Biochemist: A helical glutamate, cradled by a nanobody's CDR2 backbone, marks this site on a Pseudomonas response regulatory domain-containing protein.

The target: METIVVVEDETLVLELLVEILEDFGYHVRAFATADEAWQHIVNRPFPLKLLITDLQMPGDIDGVELVNRVHTRNPETPVIVASGFHGAANSLCDKKVHWLGKPFSMDKLKGICEKLAPPTQA

The starting nanobody: EVQLVESGGGLVQPGGSLRLSCAASGFTISLYYTSWVRQAPGKGLEWIGRIGLLGITKYNPSLKSLVTISRDNSKNTLYLQMNSLRAEDTATYYCARNKPYYGSRDEFNFDYWGQGTTVTVSS

Backbone model:
């Protein structure tokens, strides 16, 4: 089963993202930490359809490390980085990620998601 | 103290309509996913649908044409509108607050339930 993984440590933001993405037609797995997201990703037999993550989160690994691990396993995995801090992106400047500045519109999120990982017809 | 109190159940004739209410207290209803669930006599729980923070609804596909979930944020109240009721819709109807969405999508992942309100569809 192809899923989008969303990682966001602010509960209200995470719940809103899930609601929006499910309305767009995606099957979504949501995590409050990169650690939990990584455990889910490594234990799945199927490729990850899309990763949406913030960069700064509590835990043993942060969003930068999560992206690095995901791309080590599969460099073609689409990644959207949702961030309000522009300077934190320097460690990912040579990675193929798509930036989504906070705050972002639902239309912009939808457009990027459809381009990178078109939803399966319901 | 979080509470959910259902009301509006009762006896209704087949083909009839009924609106159930769920008054929430102890939390702001628009900050959580909330769901309607029912249990017919002698059967397991059946998920009816949910409403999210933005007011976007999702329904059990088998019930989608028969039910509408809505919310009045000013009254902190959730509603279930049911139409074209049949005898098999006889059940106890519950509203429930969904736990925050972590790690899985589980239609029955609730931290608080109401006491239920009984709907009987009979001639």
């Amino acid at each position: 089963m192809e899923t989008i993984v969303v990682v966001e440590d602010e509960t209200l933001v995470l719940e809103l993202l899930v609601e929006i993405l499910e309305d767009f037609g995606y099957h979504v797995r949501a995590f409050a930490t990169a650690d939990e997201a990584w455990q889910h990703i490594v234990n799945r037999p199927f490729p990850l359809k899309l990763l949406i993550t913030d960069l700064q989160m509590p835990g043993d690994i942060d969003g930068v490390e999560l992206v690095n691990r995901v791309h080590t396993r599969n460099p073609e995995t689409p990644v959207i980085v949702a961030s309000g801090f522009h300077g934190a992106a320097n460690s990912l400047c040579d990675k193929k990620v798509h930036w989504l500045g906070k705050p972002f519109s639902m239309d912009k999120l939808k457009g990027i998601c459809e381009k990178l990982a078109p939803p399966t017809q319901a | 103290e979080v509470q959910l109190v259902e009301s509006g159940g009762g006896l209704v004739q087949p083909g009839g309509s009924l609106r159930l209410s769920c008054a929430a207290s102890g939390f702001t209803i628009s900050l959580y996913y909330t769901s309607w669930v029912r249990q017919a006599p002698g059967k397991g729980l059946e998920w009816i649908g949910r409403i999210g923070l933005l007011g976007i609804t999702k329904y059990n596909p088998s019930l989608k044409s028969l039910v509408t979930i809505s919310r009045d944020n000013s009254k902190n109240t959730l509603y279930l509108q049911m139409n074209s009721l049949r005898a098999e819709d006889t059940a106890t109807y519950y509203c429930a607050r969904n736990k925050p969405y972590y790690g899985s999508r589980d239609e029955f992942n609730f931290d608080y339930w109401g006491q239920g309100t009984t709907v009987t569809v009979s001639s």

Structural biologist: That is target Glu19, numbering each chain sequentially rather than by an antibody scheme. All structures and outcomes here are computed, not measured, and may be mistaken.

Biochemist: In the binder, CDR2's Ile56 lies against target Glu19 and Asp23, while CDR3's Tyr102 meets Thr11, Leu14 and Ala32. Does Ile56→Arg + Tyr102→Pro cost any binding?

Structural biologist: Yes, predicted binding falls sharply. No reliable bound arrangement emerges, and neither replacement can be singled out.

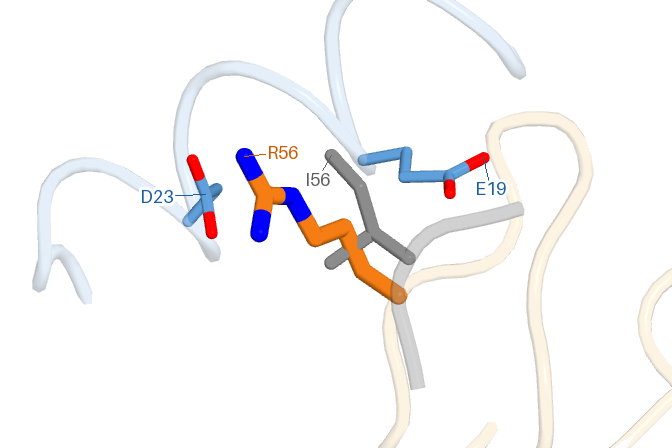
Ile56→Arg near target Glu19 and Asp23, with the old side chain gray, the new orange and target residues blue. Dashes in these pictures mark polar contacts in a single prediction; the text follows the consensus of the predictions, so the two can differ.

Biochemist: In CDR2, Gly52 grazes target Glu19, and Leu53 rests on Leu12, Glu15 and Leu16. True or false: Gly52→Arg + Leu53→Arg boosts affinity.

Structural biologist: False; expected affinity plunges, and the binder's placement becomes uncertain. The arginines may crowd the loop around Glu19.

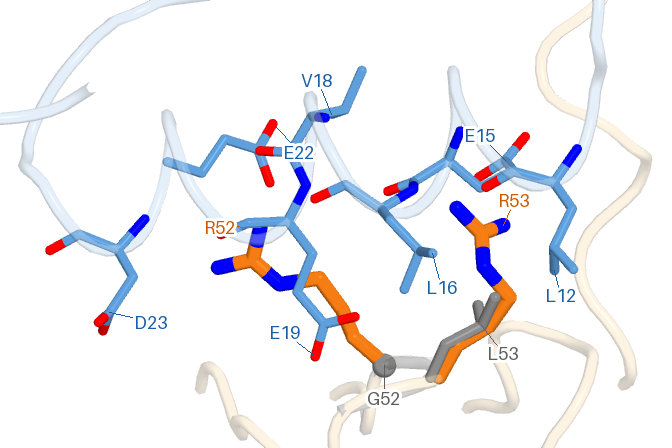
Gly52→Arg + Leu53→Arg overlaid on the parent's pose, near target Leu12, Glu15, Leu16 and Glu19.

Biochemist: CDR3's Ser104 brushes target Arg29. What does Ser104→Gln do to binding?

Structural biologist: Neutral, by prediction, so the parent stays. Glutamine skims target Ala30, Phe31 and His40. Binder Tyr102 loses its contacts, suggesting they may be dispensable.

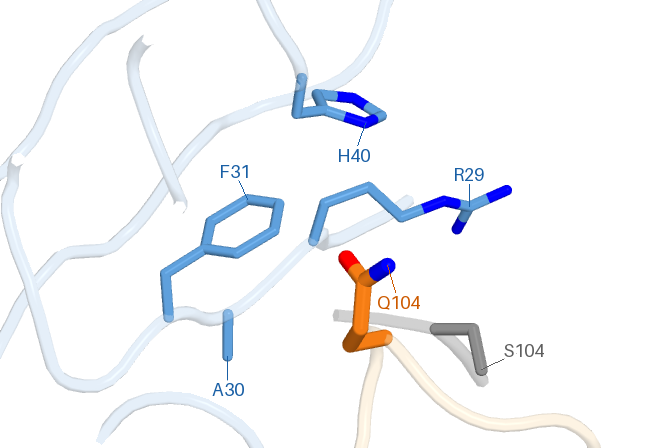
Ser104→Gln beside target Arg29, Ala30, Phe31 and His40.

Biochemist: CDR3's Tyr101 touches target Val18 and hydrogen-bonds to Glu15, Glu22 and Val28. Would Tyr101→Val + Ser104→Glu, changing that serine too, bind differently from the parent?

Structural biologist: Yes, more strongly as modelled, and this mutant becomes the parent. Val101 keeps only the backbone bond to Glu15, while Glu104 forms a salt bridge with target Arg29. That pairing plausibly helps, though the replacements arrive together.

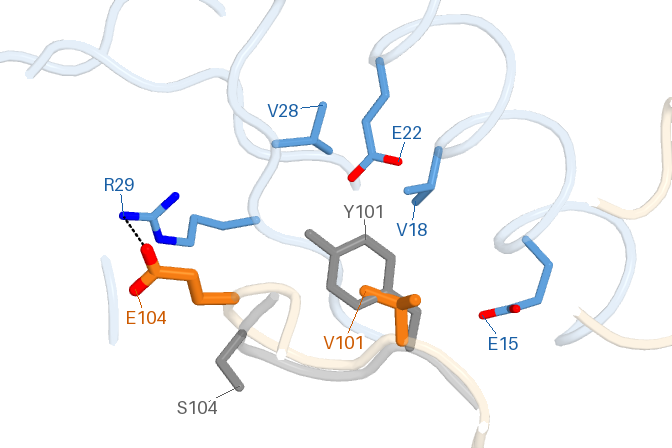
Tyr101→Val + Ser104→Glu with target Glu15, Val18, Glu22, Val28 and Arg29.

Biochemist: CDR1's Thr34 has no lasting target contact. Which way does Thr34→Met move binding?

Structural biologist: Neither way appreciably, in the prediction. Methionine also leaves the target alone, and threonine stays.

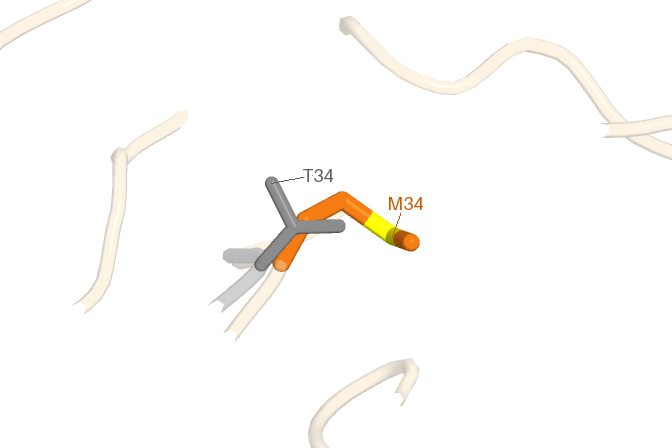
Thr34→Met, with no target residue near enough to draw.

Biochemist: Binder Glu104 pairs with target Arg29. Is binding increased, decreased or unchanged by Glu104→Leu?

Structural biologist: Greatly decreased, as computed. Leucine hardly reaches Arg29, and extra packing by binder Leu53 and Val101 fails to compensate. This lone replacement suggests the salt bridge matters.

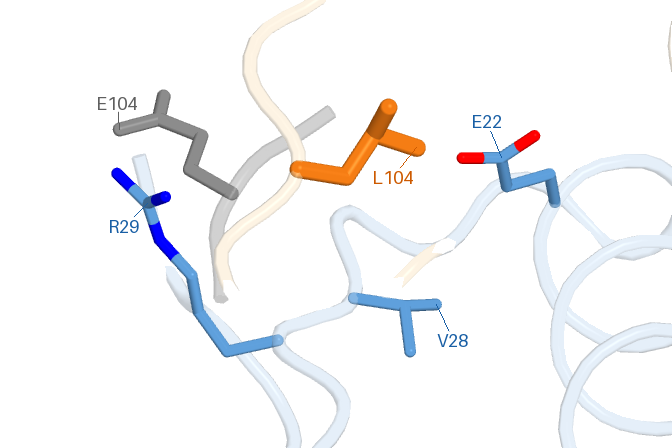
Glu104→Leu near target Glu22, Val28 and Arg29.

Biochemist: Binder Tyr102 hydrogen-bonds to target Thr11 and leans on Leu14 and Ala32. Does Tyr102→Asn cost us anything?

Structural biologist: No, it gains predicted binding and is carried forward. Asparagine only brushes target Ala30, Phe31 and Glu36. However, binder Val101 now nestles against Glu15 and Ala30, and binder Arg105 switches its salt bridge from Glu22 to Glu15. Perhaps the smaller residue lets CDR3 settle better.

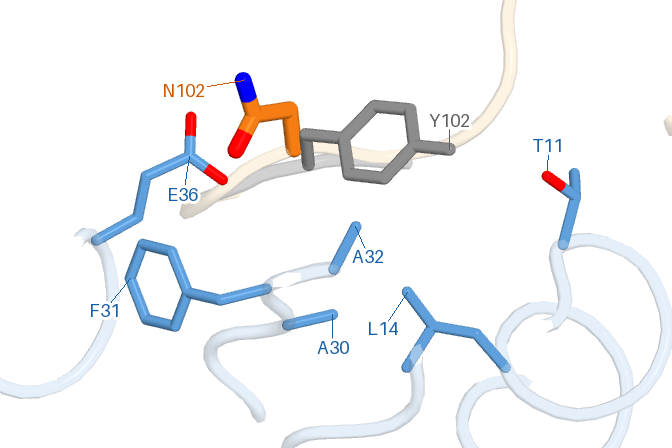
Tyr102→Asn among target Thr11, Leu14, Ala30, Phe31, Ala32 and Glu36.

Biochemist: Binder Leu53 and Ile56 hold target Glu19, Val101 meets Glu15 and Ala30, and Gly103 bonds backbone to backbone with Ala30. True or false: Leu53→Ser + Ile56→Tyr + Val101→Tyr + Gly103→Ile raises affinity.

Structural biologist: False; computed affinity drops steeply, with no dependable docking. Both loops change at once, leaving the cause unresolved.

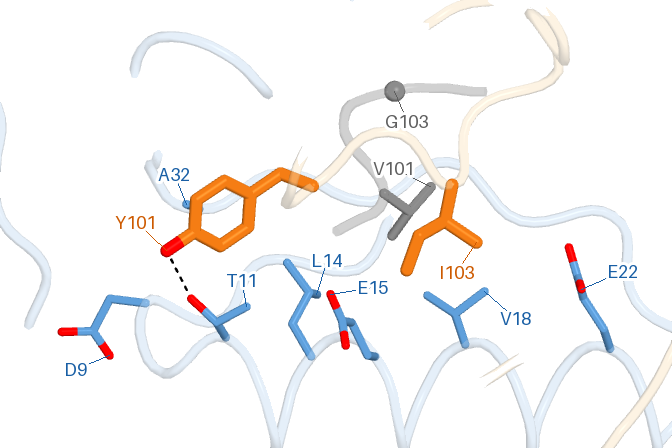
Val101→Tyr + Gly103→Ile near target Thr11, Leu14, Glu15 and Val18.

Biochemist: Binder Ile56 contacts target Glu19 and Asp23, Asn102 and Gly103 adjoin Ala30, and Glu104 holds Arg29. What is the effect of Ile56→Phe + Asn102→Pro + Gly103→Ser + Glu104→Ser?

Structural biologist: Negative, and heavily so in the prediction. Phe56 additionally reaches target Met106, but the Ala30 backbone bond and Arg29 salt bridge vanish. Losing hold of that strand probably outweighs the added packing.

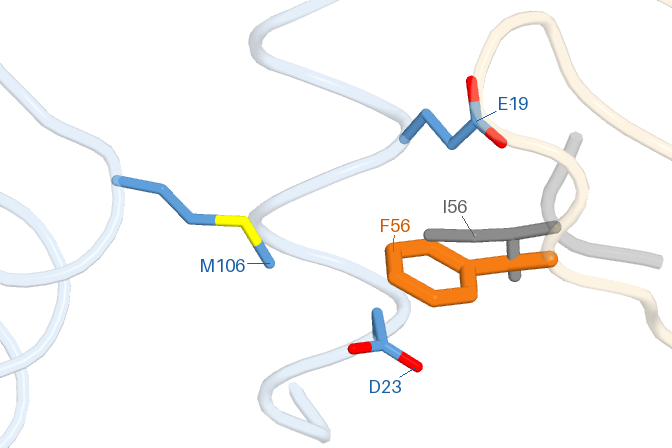
Ile56→Phe with target Glu19, Asp23 and Met106.

Biochemist: CDR1's Leu31 just reaches target Leu12. Would Leu31→Asn bind any differently from the parent?

Structural biologist: No, essentially the same as modelled, so it is not kept. Asparagine sits more fully against Leu12, without evident benefit.

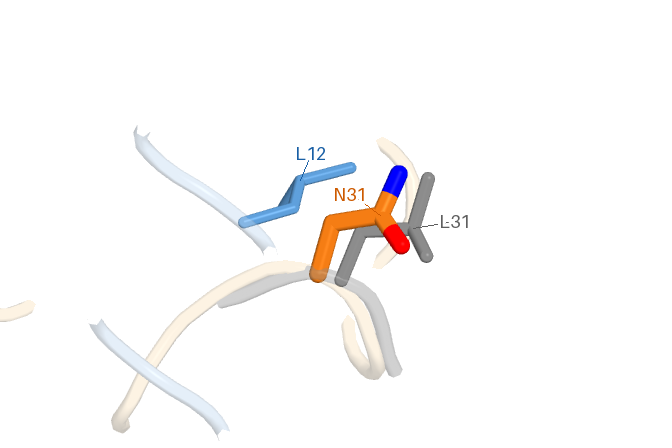
Leu31→Asn beside target Leu12.

Biochemist: Take that replacement again, adding CDR3 positions with no persistent target contact. Which way does binding go with Leu31→Asn + Asp106→Leu + Asn109→Asp + Phe110→Leu?

Structural biologist: Upward: predicted binding improves, making this the parent. Asn31 rests on target Leu12, binder Val101 gains Leu14, and binder Tyr33 stops packing against Glu15. The new CDR3 residues stay off the target. Since Asn31 alone is neutral, they may help indirectly through loop shape.

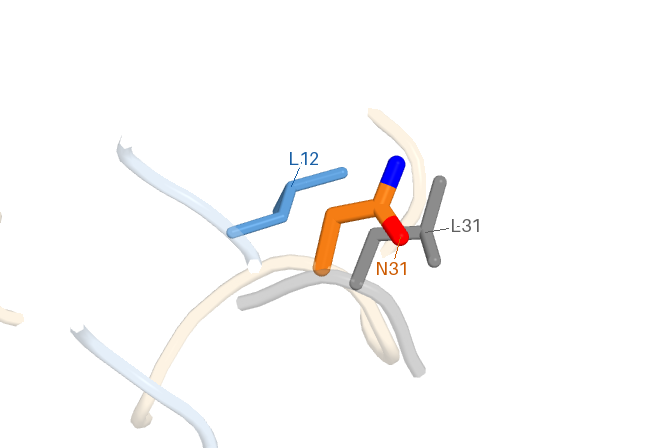
Leu31→Asn in the combined mutant, beside target Leu12.

Biochemist: Binder Gly103 bonds to target Ala30, and Arg105 pairs with Glu15. How would you classify binding after Gly103→Pro + Arg105→Asp?

Structural biologist: Sharply decreased in the prediction, with no trustworthy pose. Proline lacks a backbone amide hydrogen, and aspartate could repel the acidic helix; either might be responsible.

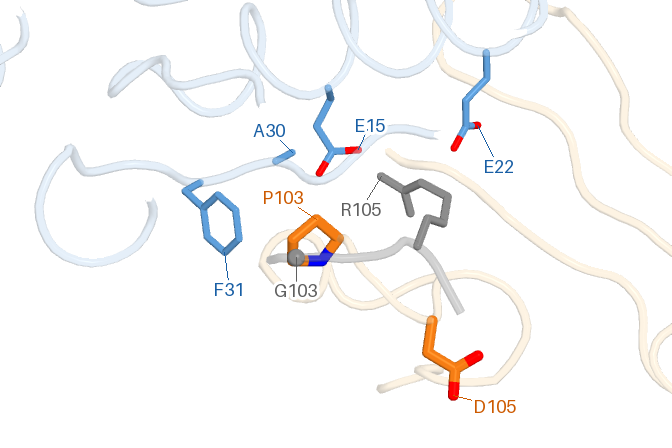
Gly103→Pro + Arg105→Asp overlaid on the parent's pose, near target Glu15, Glu22, Ala30 and Phe31.

Biochemist: CDR1's Tyr33 bonds to target Glu19's backbone, and CDR2's Leu54 covers Leu16, Glu19 and Ile20. Does Tyr33→Arg + Leu54→Val cost binding?

Structural biologist: Yes, a large loss is expected. Arg33 pairs with target Glu15, but valine misses Leu16 and Ile20. Binder Gly55 loses its Glu19 bond, and binder Arg50 cedes its Glu22 salt bridge to Arg105. A loosened CDR2 may explain it.

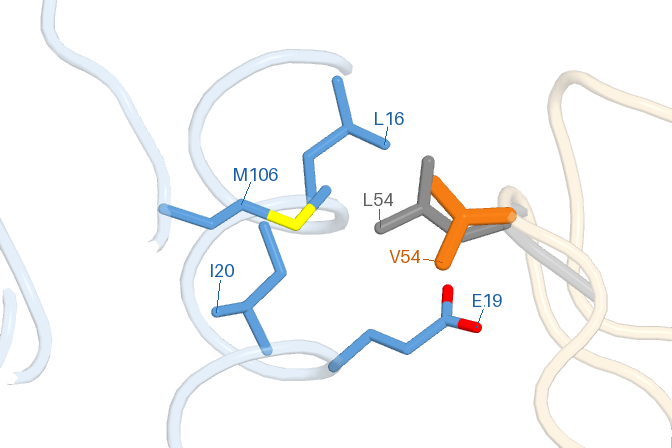
Leu54→Val with target Leu16, Glu19, Ile20 and Met106.

Biochemist: In CDR1, Ile29 has no stable target contact, Asn31 meets target Leu12, and Tyr33 meets Glu19. Binder Val101 touches Leu14, Glu15 and Ala30. True or false: Ile29→Phe + Asn31→Leu + Tyr33→Phe + Val101→Ile boosts affinity.

Structural biologist: False; modelled affinity stays level, and the parent stands. Ile101 adds target Val18 and Phe33 adds Glu15, but the tyrosine's hydrogen bond goes, as does binder Pro100's contact with Thr11. Gains and losses may cancel.

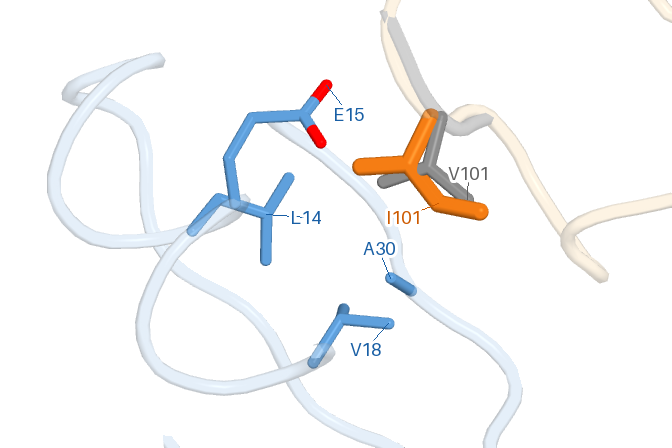
Val101→Ile among target Leu14, Glu15, Val18 and Ala30.

Biochemist: Binder Leu53 lies on target Glu15 and Leu16, its backbone bonded to Glu19. A verdict on the effect of Leu53→Tyr?

Structural biologist: Negative, by a wide predicted margin. Tyrosine keeps those contacts and adds target Leu12, which binder Asn31 loses. The ring may crowd this spot, but the contacts hardly explain so large a drop.

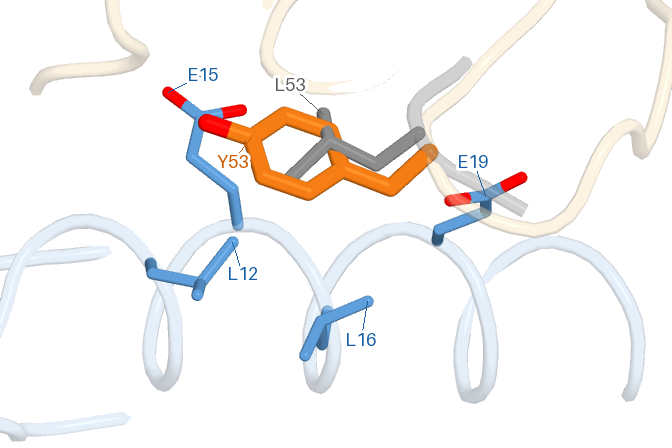
Leu53→Tyr against target Leu12, Glu15, Leu16 and Glu19.

Biochemist: Binder Tyr33 and Gly103 bond to the target backbone at Glu19 and Ala30, respectively. Would Tyr33→His + Gly103→Asp bind differently from the parent?

Structural biologist: Yes, more weakly as computed. His33 bonds to target Glu15, while Asp103 keeps the Ala30 bond, pairs with Arg29 and touches Phe31. Binder Gly55 loses its Glu19 bond, which may outweigh those additions.

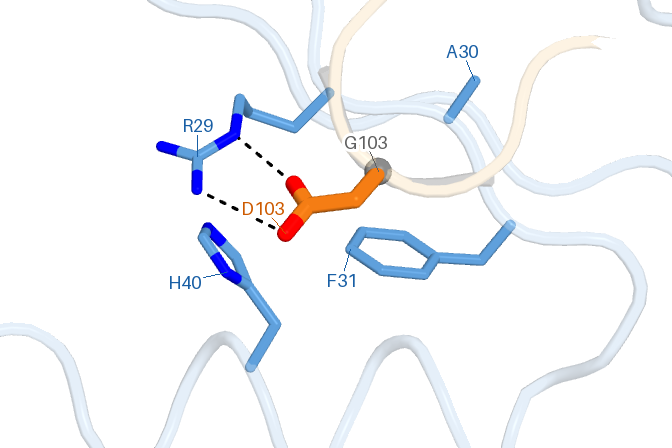
Gly103→Asp near target Arg29, Ala30, Phe31 and His40.

Biochemist: Which design comes out best overall?

Structural biologist: The one carrying Leu31→Asn + Tyr101→Val + Tyr102→Asn + Ser104→Glu + Asp106→Leu + Asn109→Asp + Phe110→Leu. It is predicted to bind far better than the start, with a confidently modelled interface.

Its sequence: EVQLVESGGGLVQPGGSLRLSCAASGFTISNYYTSWVRQAPGKGLEWIGRIGLLGITKYNPSLKSLVTISRDNSKNTLYLQMNSLRAEDTATYYCARNKPVNGERLEFDLDYWGQGTTVTVSS

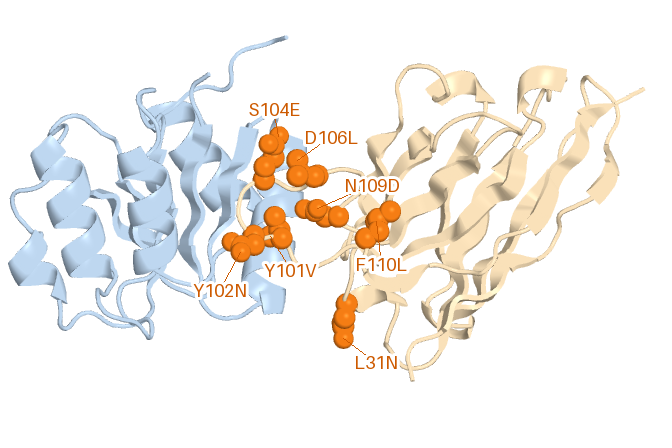
The whole final complex, target pale blue and binder pale orange, with side chains that differ from the start as orange spheres.

Biochemist: What does this target want from a binder?

Structural biologist: The predictions favor gripping both its acidic helix and the neighboring strand. On the helix, the backbone of binder residues 53 to 56 cradles Glu19, with aliphatic Leu53, Leu54 and Ile56 and an aromatic residue at 33 packing nearby. Binder Arg50 and Arg105 supply positive partners for Glu22 and Glu15.

Along the strand, they favor glutamate at binder position 104 facing Arg29, and glycine at 103 bonded to Ala30. A branched hydrophobic residue suits 101, and asparagine beats tyrosine at 102.

They disfavor tyrosine at 53 and trading Glu104 for leucine. Less certainly, because the evidence comes from combined replacements, they discourage arginines at 52, 53 or 56, shortening Leu54, replacing Gly103 and reversing the charge of Arg105.